User: How can a nanobody grip a largely helical surface where oily side chains lie among charged ones that prefer water? The target is an archaeal RelE/ParE family toxin from a type II toxin-antitoxin system.

Target: MEYNLKPTKFFLQQLDELSDAAAELISKKLKLVKDNPFRNKRIKGHSLFLFRIRFADNKKEKRVIYLVDKPDVKILCILDREKEYRDLQKYLGKLGYL

Starting nanobody: EVQLVESGGGLVQPGGSLTLSCAASGFDVILSYMAWYRQAPGKKRELVAGIRPSLRISYADSVKGRFTISRDNAKNSVYLQMNSLRAEDTAVYYCAARHSSGEDAEEGVSYWGQGTLVTVSS

Co-folded model of the target and the binder:
């Protein structure tokens, strides 16, 4: 059973800024998420089903954050490794999840 | 198995309008740089319009104000609305999915459609 990908405007703007190689990799990984969104690591400390995909863009480590809300997978944002907690908390607050 | 299938080409008078459609399968258009190219007889294939995942759009100077590219994510499709058509718009129009965001040249295209002919003639 396939989930519906629902990327946010913010995520799509971030995707435009990635290297071609990183954007291609994320597209392939999100295709797999459509089939099984639970195969990636869940982010602890939330009641929500939040998951992350780790990737590198020009050797800088980053993460795609998505929320599983059956039948949808909401692709929320891309975070830098060292700003992950602060940026995630701020973004979730803006969306009303905190 | 990626496929891009164009439709909507045909014969139209100068000043007329056409809508081209491109139905995609095997990938998600919302995550892709999608574009329309055209090739007139004896000329190189050129970019007409492109639409990025963020909905940032680019147009060739020759079509600005007359053509509009759009995307329907639910139908996994891209469209080209062509208004105020001129004889010089006569070409085979190709739907394309690009892997490169930095160049508009055809070398940055991963997948091509088969093309649909647009003829603008009296």
């Amino acid at each position: 059973m396939e989930y519906n990908l629902k990327p946010t405007k913010f995520f799509l703007q971030q995707l435009d800024e990635l290297s071609d190689a990183a954007a291609e990799l994320i597209s392939k990984k999100l295709k797999l998420v459509k089939d099984n969104p639970f195969r990636n690591k869940r982010i602890k400390g939330h009641s929500l089903f939040l998951f992350r995909i780790r990737f590198a863009d020009n050797k800088k480590e980053k993460r795609v954050i998505y929320l599983v809300d059956k039948p949808d997978v909401k692709i929320l944002c891309i975070l830098d490794r060292e700003k992950e907690y602060r940026d995630l908390q701020k973004y979730l607050g803006k969306l009303g999840y905190l | 198995e990626v496929q891009l299938v164009e439709s909507g080409g045909g014969l139209v008078q100068p000043g007329g309008s056409l809508t081209l459609s491109c139905a995609a399968s095997g990938f998600d258009v919302i995550l892709s740089y999608m574009a329309w190219y055209r090739q007139a007889p004896g000329k190189k294939r050129e970019l007409v319009a492109g639409i990025r995942p963020s909905l940032r759009i680019s147009y060739a100077d020759s079509v600005k104000g007359r053509f509009t590219i759009s995307r329907d994510n639910a139908k996994n499709s891209v469209y080209l609305q062509m208004n105020s058509l001129r004889a010089e718009d006569t070409a085979v129009y190709y739907c394309a999915a690009r892997h490169s965001s930095g160049e508009d040249a055809e070398e940055g295209v991963s997948y091509w459609g088969q093309g649909t002919l647009v003829t603008v003639s009296s």

Model: It must cover the oily groups while giving buried charges polar partners. All structures and binding outcomes here come from evaluating computer-modelled complexes, not from measurements. Numbering is sequential along each chain, and each round is compared with the best design so far, the parent sequence.

User: What does p.Ser110Lys do in CDR3?

Model: Binder Ser110 has no steady target contact. The replacement is predicted to bind far better and enters the parent sequence. Lysine only grazes target Glu24, while binder His99 and Ser100 gain contacts and Gly26 and Arg56 each lose one. Positive charge may suit this acidic patch.

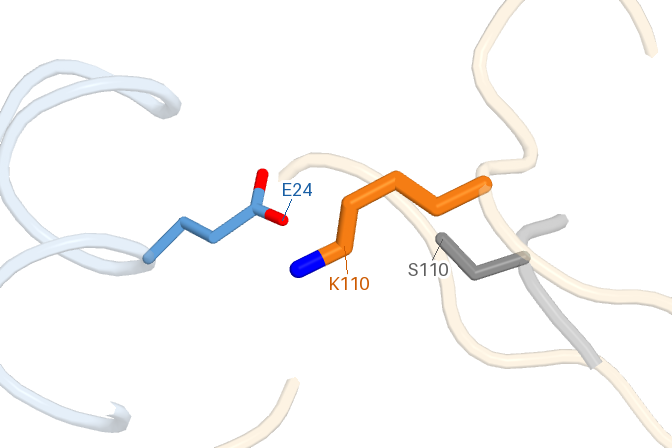
The p.Ser110Lys replacement near target Glu24, with the old side chain gray, the new one orange and target residues blue. Dashes in these pictures mark polar contacts in a single prediction; a bond that most other predictions lack is treated as absent in the text.

User: And p.Ser101Gly?

Model: Ser101 in CDR3 hydrogen-bonds to target Asp20 through backbone and side chain. The variant ranks about the same and is not kept. Glycine merely brushes Asp20, suggesting those bonds are dispensable here.

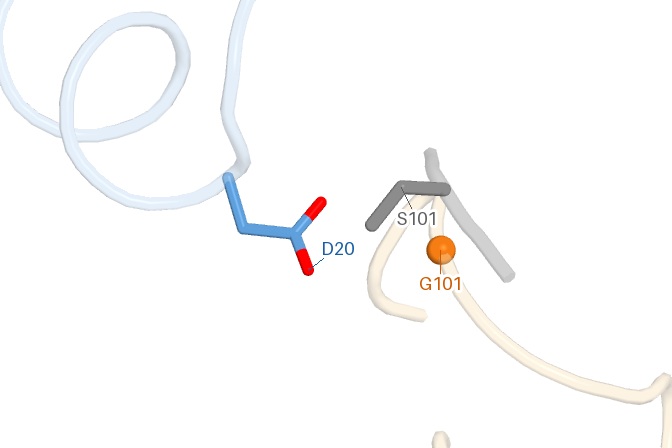
The p.Ser101Gly replacement beside target Asp20.

User: What about p.Leu31Arg in CDR1?

Model: Binder Leu31 rests against target Leu15, Ser27 and Leu30. Arginine ranks far worse. No reliable pose emerges, plausibly because this hydrophobic hollow cannot accommodate a charge.

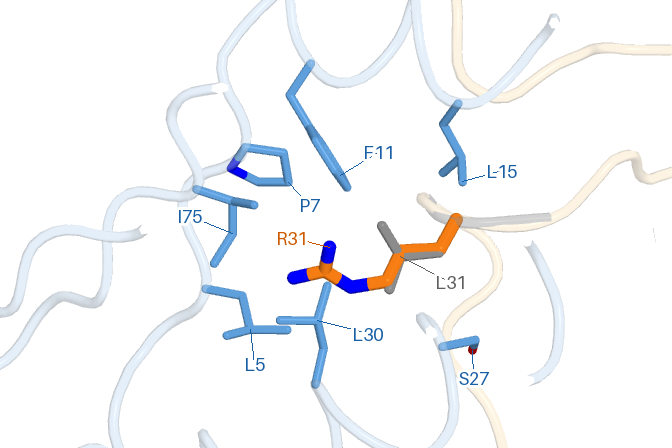
The p.Leu31Arg variant laid onto the parent pose, near target Leu15, Ser27 and Leu30.

User: How does p.Ser54Pro + p.Ser101Thr fare?

Model: Ser54 in CDR2 touches target Gln13 and hydrogen-bonds to Asp16 through backbone and side chain; binder Ser101 bonds to target Asp20. The pair is predicted to bind far worse, with no dependable placement. Proline lacks both hydroxyl and backbone NH, a possible cause, though neither replacement is isolated.

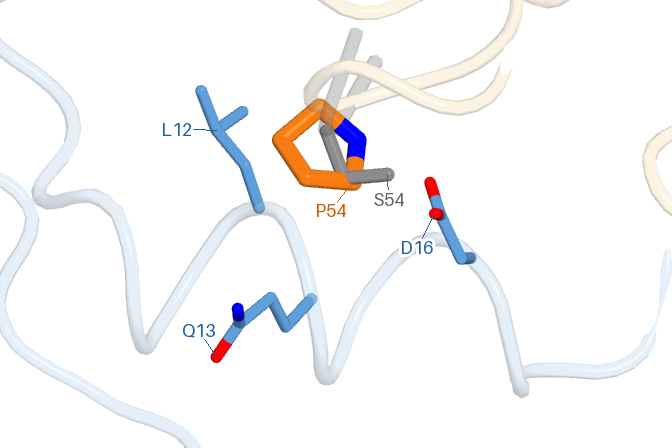
The p.Ser54Pro replacement overlaid on the parent pose, with target Leu12, Gln13 and Asp16.

User: And p.Asp28Gly + p.Arg52Lys?

Model: Asp28 in CDR1 forms a salt bridge with target Lys34, and Arg52 in CDR2 lies against target Asp16. This variant ranks far worse. Lysine still reaches Asp16, but glycine forfeits the bridge. Either change could contribute.

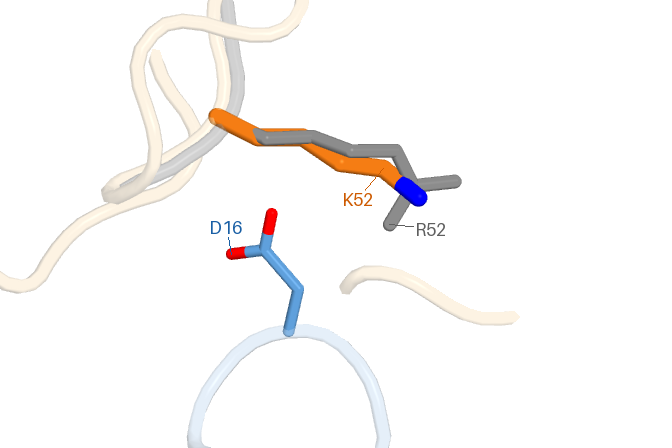
The p.Arg52Lys replacement beside target Asp16.

User: What happens with p.Ile30Leu + p.Ser100Tyr?

Model: Ile30 in CDR1 contacts target Pro7 and Leu12; Ser100 in CDR3 hydrogen-bonds to target Leu18 and Asp20. The pair ranks worse. Leucine loses Leu12, while tyrosine meets target Leu15 and Ala23 but retains only the backbone bond to Asp20. The new packing apparently fails to repay the combined losses.

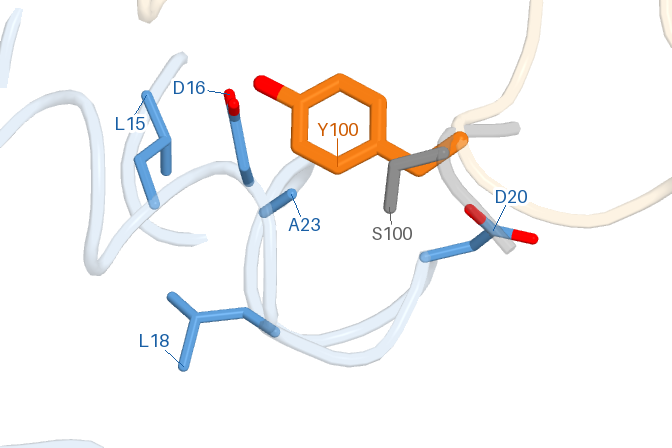
The p.Ser100Tyr replacement among target Leu15, Leu18, Asp20 and Ala23.

User: What about p.Leu31Phe?

Model: Binder Leu31 sits against target Leu15, Ser27 and Leu30. Predicted binding is about unchanged, so leucine stays. The ring keeps Leu15 and Leu30 and adds target Leu5, Pro7, Phe11, Leu12 and Ile75. The hollow seems to accept extra hydrophobic bulk without rewarding it.

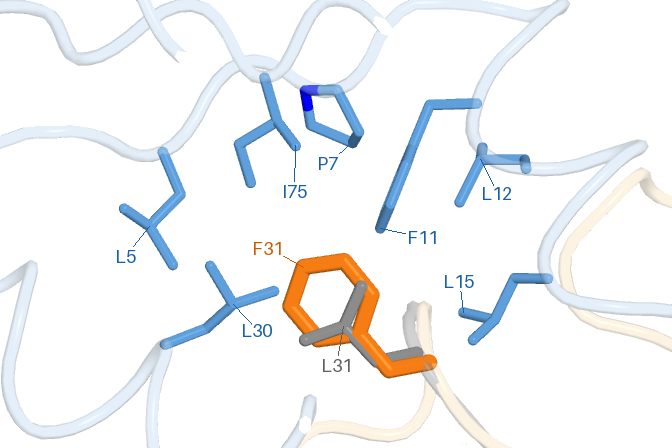
The p.Leu31Phe replacement amid target residues including Phe11, Leu15 and Leu30.

User: And p.Gly26Tyr in CDR1?

Model: Binder Gly26 skims target Lys31. The variant ranks about level and is set aside. Tyrosine bonds to Lys31 through its backbone, which needs no ring, and binder Ser100 loses its bond to target Leu18.

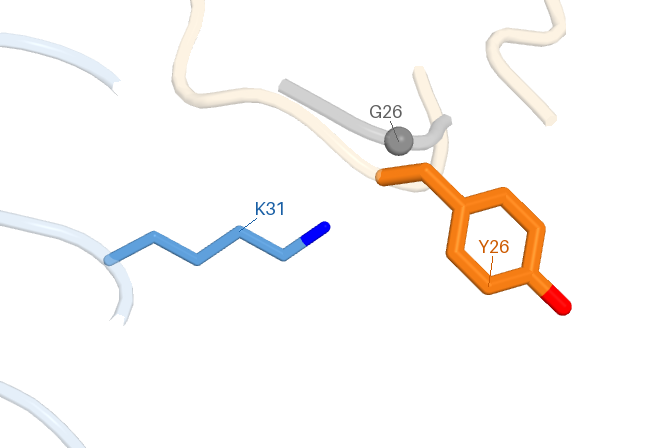
The p.Gly26Tyr replacement beside target Lys31.

User: How about p.Arg52Gly + p.Ser54Asn?

Model: Both binder residues contact target Asp16, and Ser54 also touches Gln13. The pair is predicted to bind far worse and yields no trustworthy pose. Disturbing two partners of Asp16 is a likely reason, though their shares are unknown.

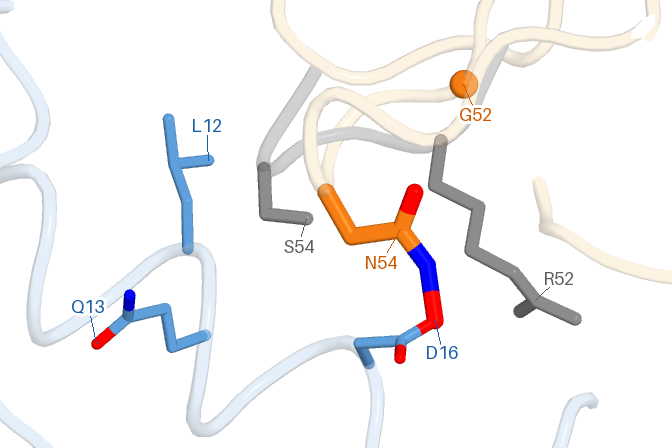
The p.Arg52Gly + p.Ser54Asn replacements with target Leu12, Gln13 and Asp16.

User: What does p.His99Val do in CDR3?

Model: Binder His99 leans on target Asp20. Valine ranks about the same, and histidine stays. Valine makes no lasting contact, suggesting this position contributes little in the present parent sequence.

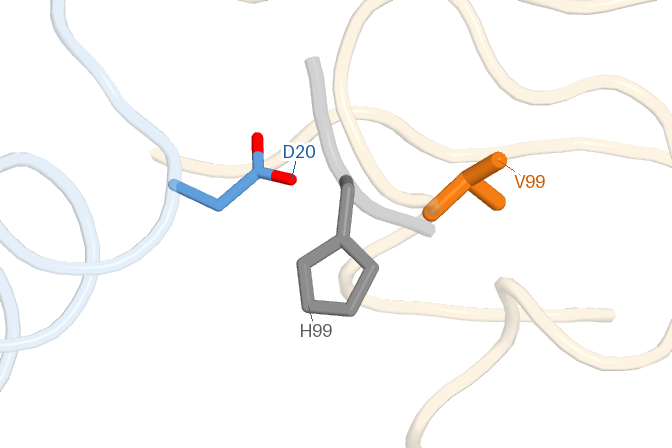
The p.His99Val replacement near target Asp20.

User: And p.Ser32Tyr in CDR1?

Model: Binder Ser32 has no consistent target partner. Tyrosine is predicted to bind better and is carried forward. It hydrogen-bonds to target Glu24 and rests on Ser27, probably thanks to its longer reach. Binder His99 also gains target Ala23 and Glu24, while binder Ser100 loses its hydrogen bonds.

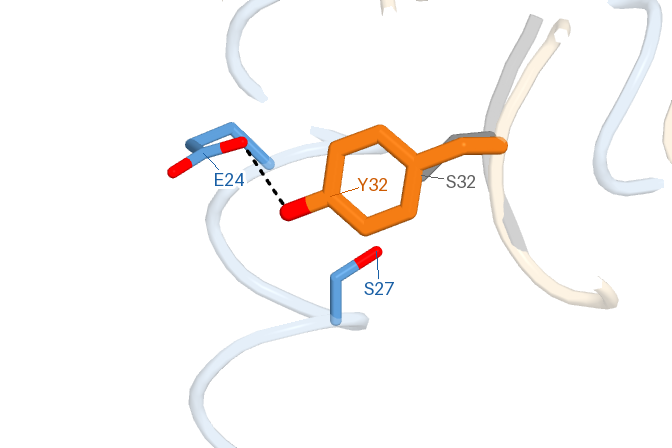
The p.Ser32Tyr replacement with target Glu24 and Ser27.

User: What comes of p.Ser54Arg + p.Ser101Leu?

Model: Binder Ser54 engages target Gln13 and Asp16; binder Ser101 engages target Ser19 and Asp20. The pair ranks far worse and cannot be placed confidently. Both replacements trade a small hydrogen-bonding group for bulk, which may crowd the interface.

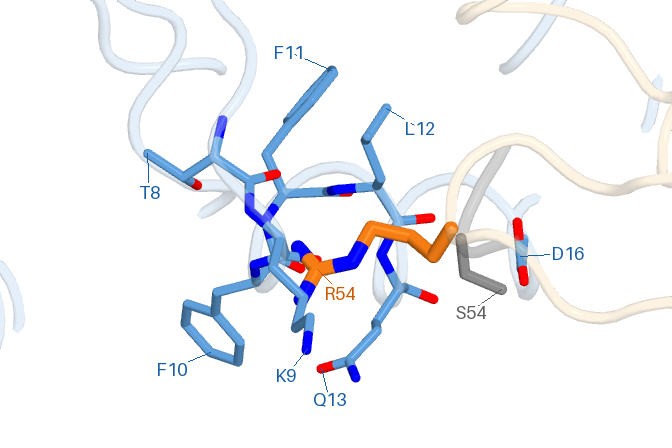
The p.Ser54Arg replacement laid onto the parent pose, near target Leu12, Gln13 and Asp16.

User: And p.Arg56Lys in CDR2?

Model: Binder Arg56 only grazes target Glu17. Predicted binding is similar, and arginine remains. Lysine brushes target Asp16 and Glu17, so either positive side chain seems adequate here.

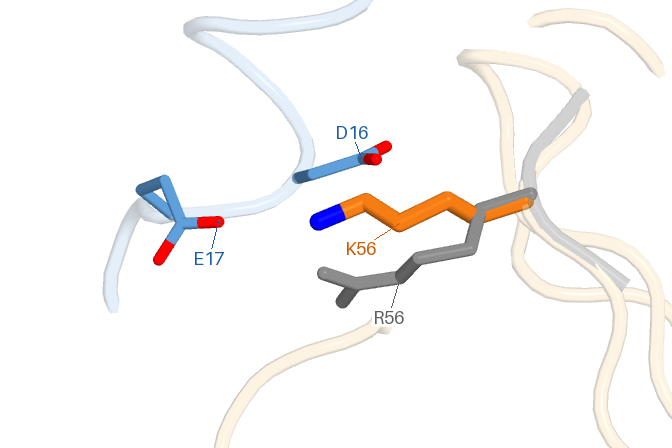
The p.Arg56Lys replacement near target Asp16 and Glu17.

User: What about p.Ser54Glu?

Model: Binder Ser54 touches target Gln13 and bonds twice to Asp16. Glutamate ranks far worse. It just skims target Leu12, and binder Asp28, Ile30 and Leu31 lose packing too. A longer, negative side chain probably fits poorly beside Asp16. This round shows that Ser54 matters by itself.

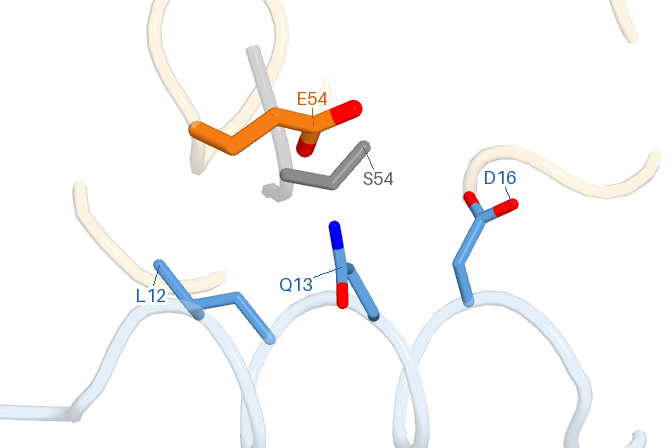
The p.Ser54Glu replacement with target Leu12, Gln13 and Asp16.

User: How does p.Ile30Val + p.Glu103Gly fare?

Model: Binder Ile30 touches target Pro7 and Leu12, while Glu103 in CDR3 has no steady partner. The pair ranks better and joins the parent sequence. Valine keeps both contacts, glycine makes none, and binder Tyr32 gains a hydrogen bond to target Ser27. Shedding negative charge might help, but the contacts do not reveal which replacement is responsible.

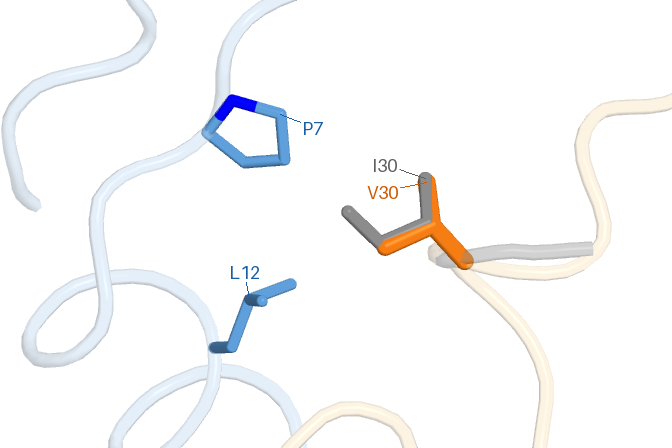
The p.Ile30Val replacement against target Pro7 and Leu12.

User: And p.Leu31Gln + p.Tyr111Asn?

Model: Binder Leu31 contacts target Leu15, Ser27 and Leu30; Tyr111 in CDR3 hydrogen-bonds to target Glu24. The pair is predicted to bind far worse, without a reliable pose. A polar amide in the hollow, a shorter reach toward Glu24, or both could explain it.

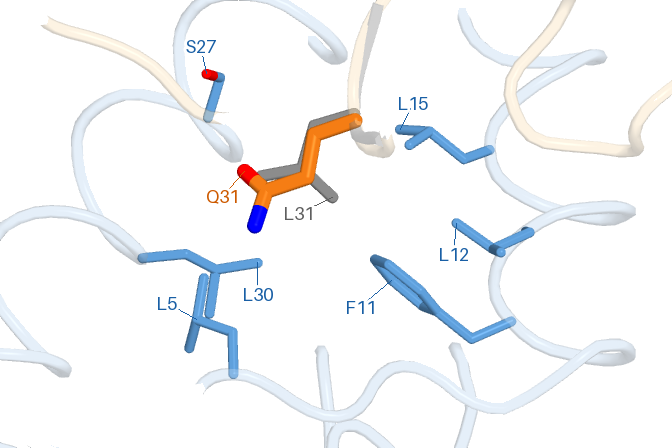
The p.Leu31Gln replacement overlaid on the parent pose, near target Leu15, Ser27 and Leu30.

User: What does p.Arg52Asp do?

Model: Binder Arg52 lies against target Asp16. Aspartate ranks far worse. It holds no steady contact, and binder Val30 and Leu31 lose target Leu12 and Leu15, respectively. Repulsion from Asp16 may shift the binder.

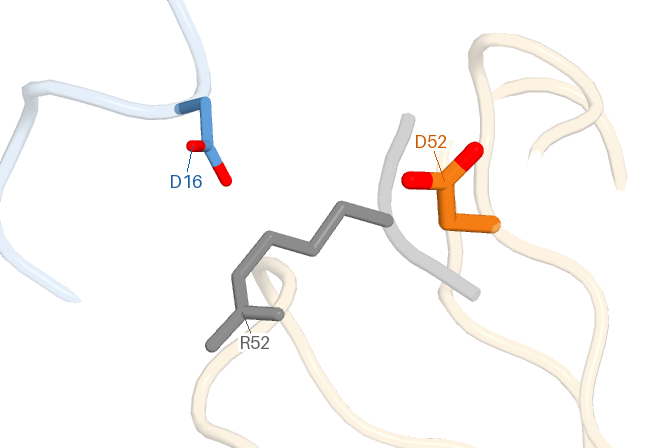
The p.Arg52Asp replacement near target Asp16.

User: And p.His99Asn?

Model: Binder His99 now contacts target Asp20, Ala23 and Glu24, bonding to Glu24's backbone and side chain. Asparagine is predicted to bind far worse. It keeps only Asp20, and binder Tyr111 also loses Glu24, although binder Lys110 gains a salt bridge there. Valine was tolerated before histidine had these extra contacts, so the position's importance probably depends on its surroundings.

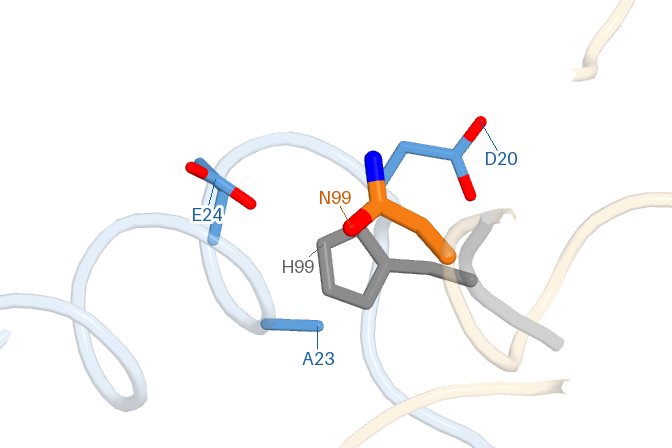
The p.His99Asn replacement with target Asp20, Ala23 and Glu24.

User: Which design ranks best overall?

Model: The one carrying p.Ile30Val + p.Ser32Tyr + p.Glu103Gly + p.Ser110Lys. It is predicted to bind far better than the start, with a confidently modelled interface.

Its sequence: EVQLVESGGGLVQPGGSLTLSCAASGFDVVLYYMAWYRQAPGKKRELVAGIRPSLRISYADSVKGRFTISRDNAKNSVYLQMNSLRAEDTAVYYCAARHSSGGDAEEGVKYWGQGTLVTVSS

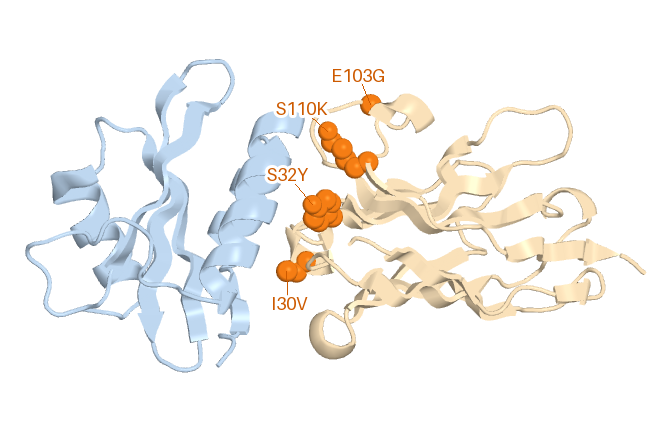
The whole final complex, with the target pale blue, the binder pale orange and changed side chains as orange spheres.

User: What does this target want from a binder?

Model: In CDR1, the predictions favor leucine or phenylalanine at 31 against target Leu15 and Leu30, valine or isoleucine at 30 against target Pro7 and Leu12, and tyrosine at 32 reaching target Glu24 and Ser27. Binder Asp28's bridge to target Lys34 may also help.

In CDR2, they favor small, hydrogen-bonding Ser54 and positive Arg52 around target Asp16. In CDR3, they favor lysine at 110 and, with Tyr32 present, histidine at 99 bonding to target Glu24.

They disfavor arginine in the hydrophobic hollow, acidic residues facing Asp16 and probably bulk at binder position 54. Extra contacts alone do not ensure better predicted binding.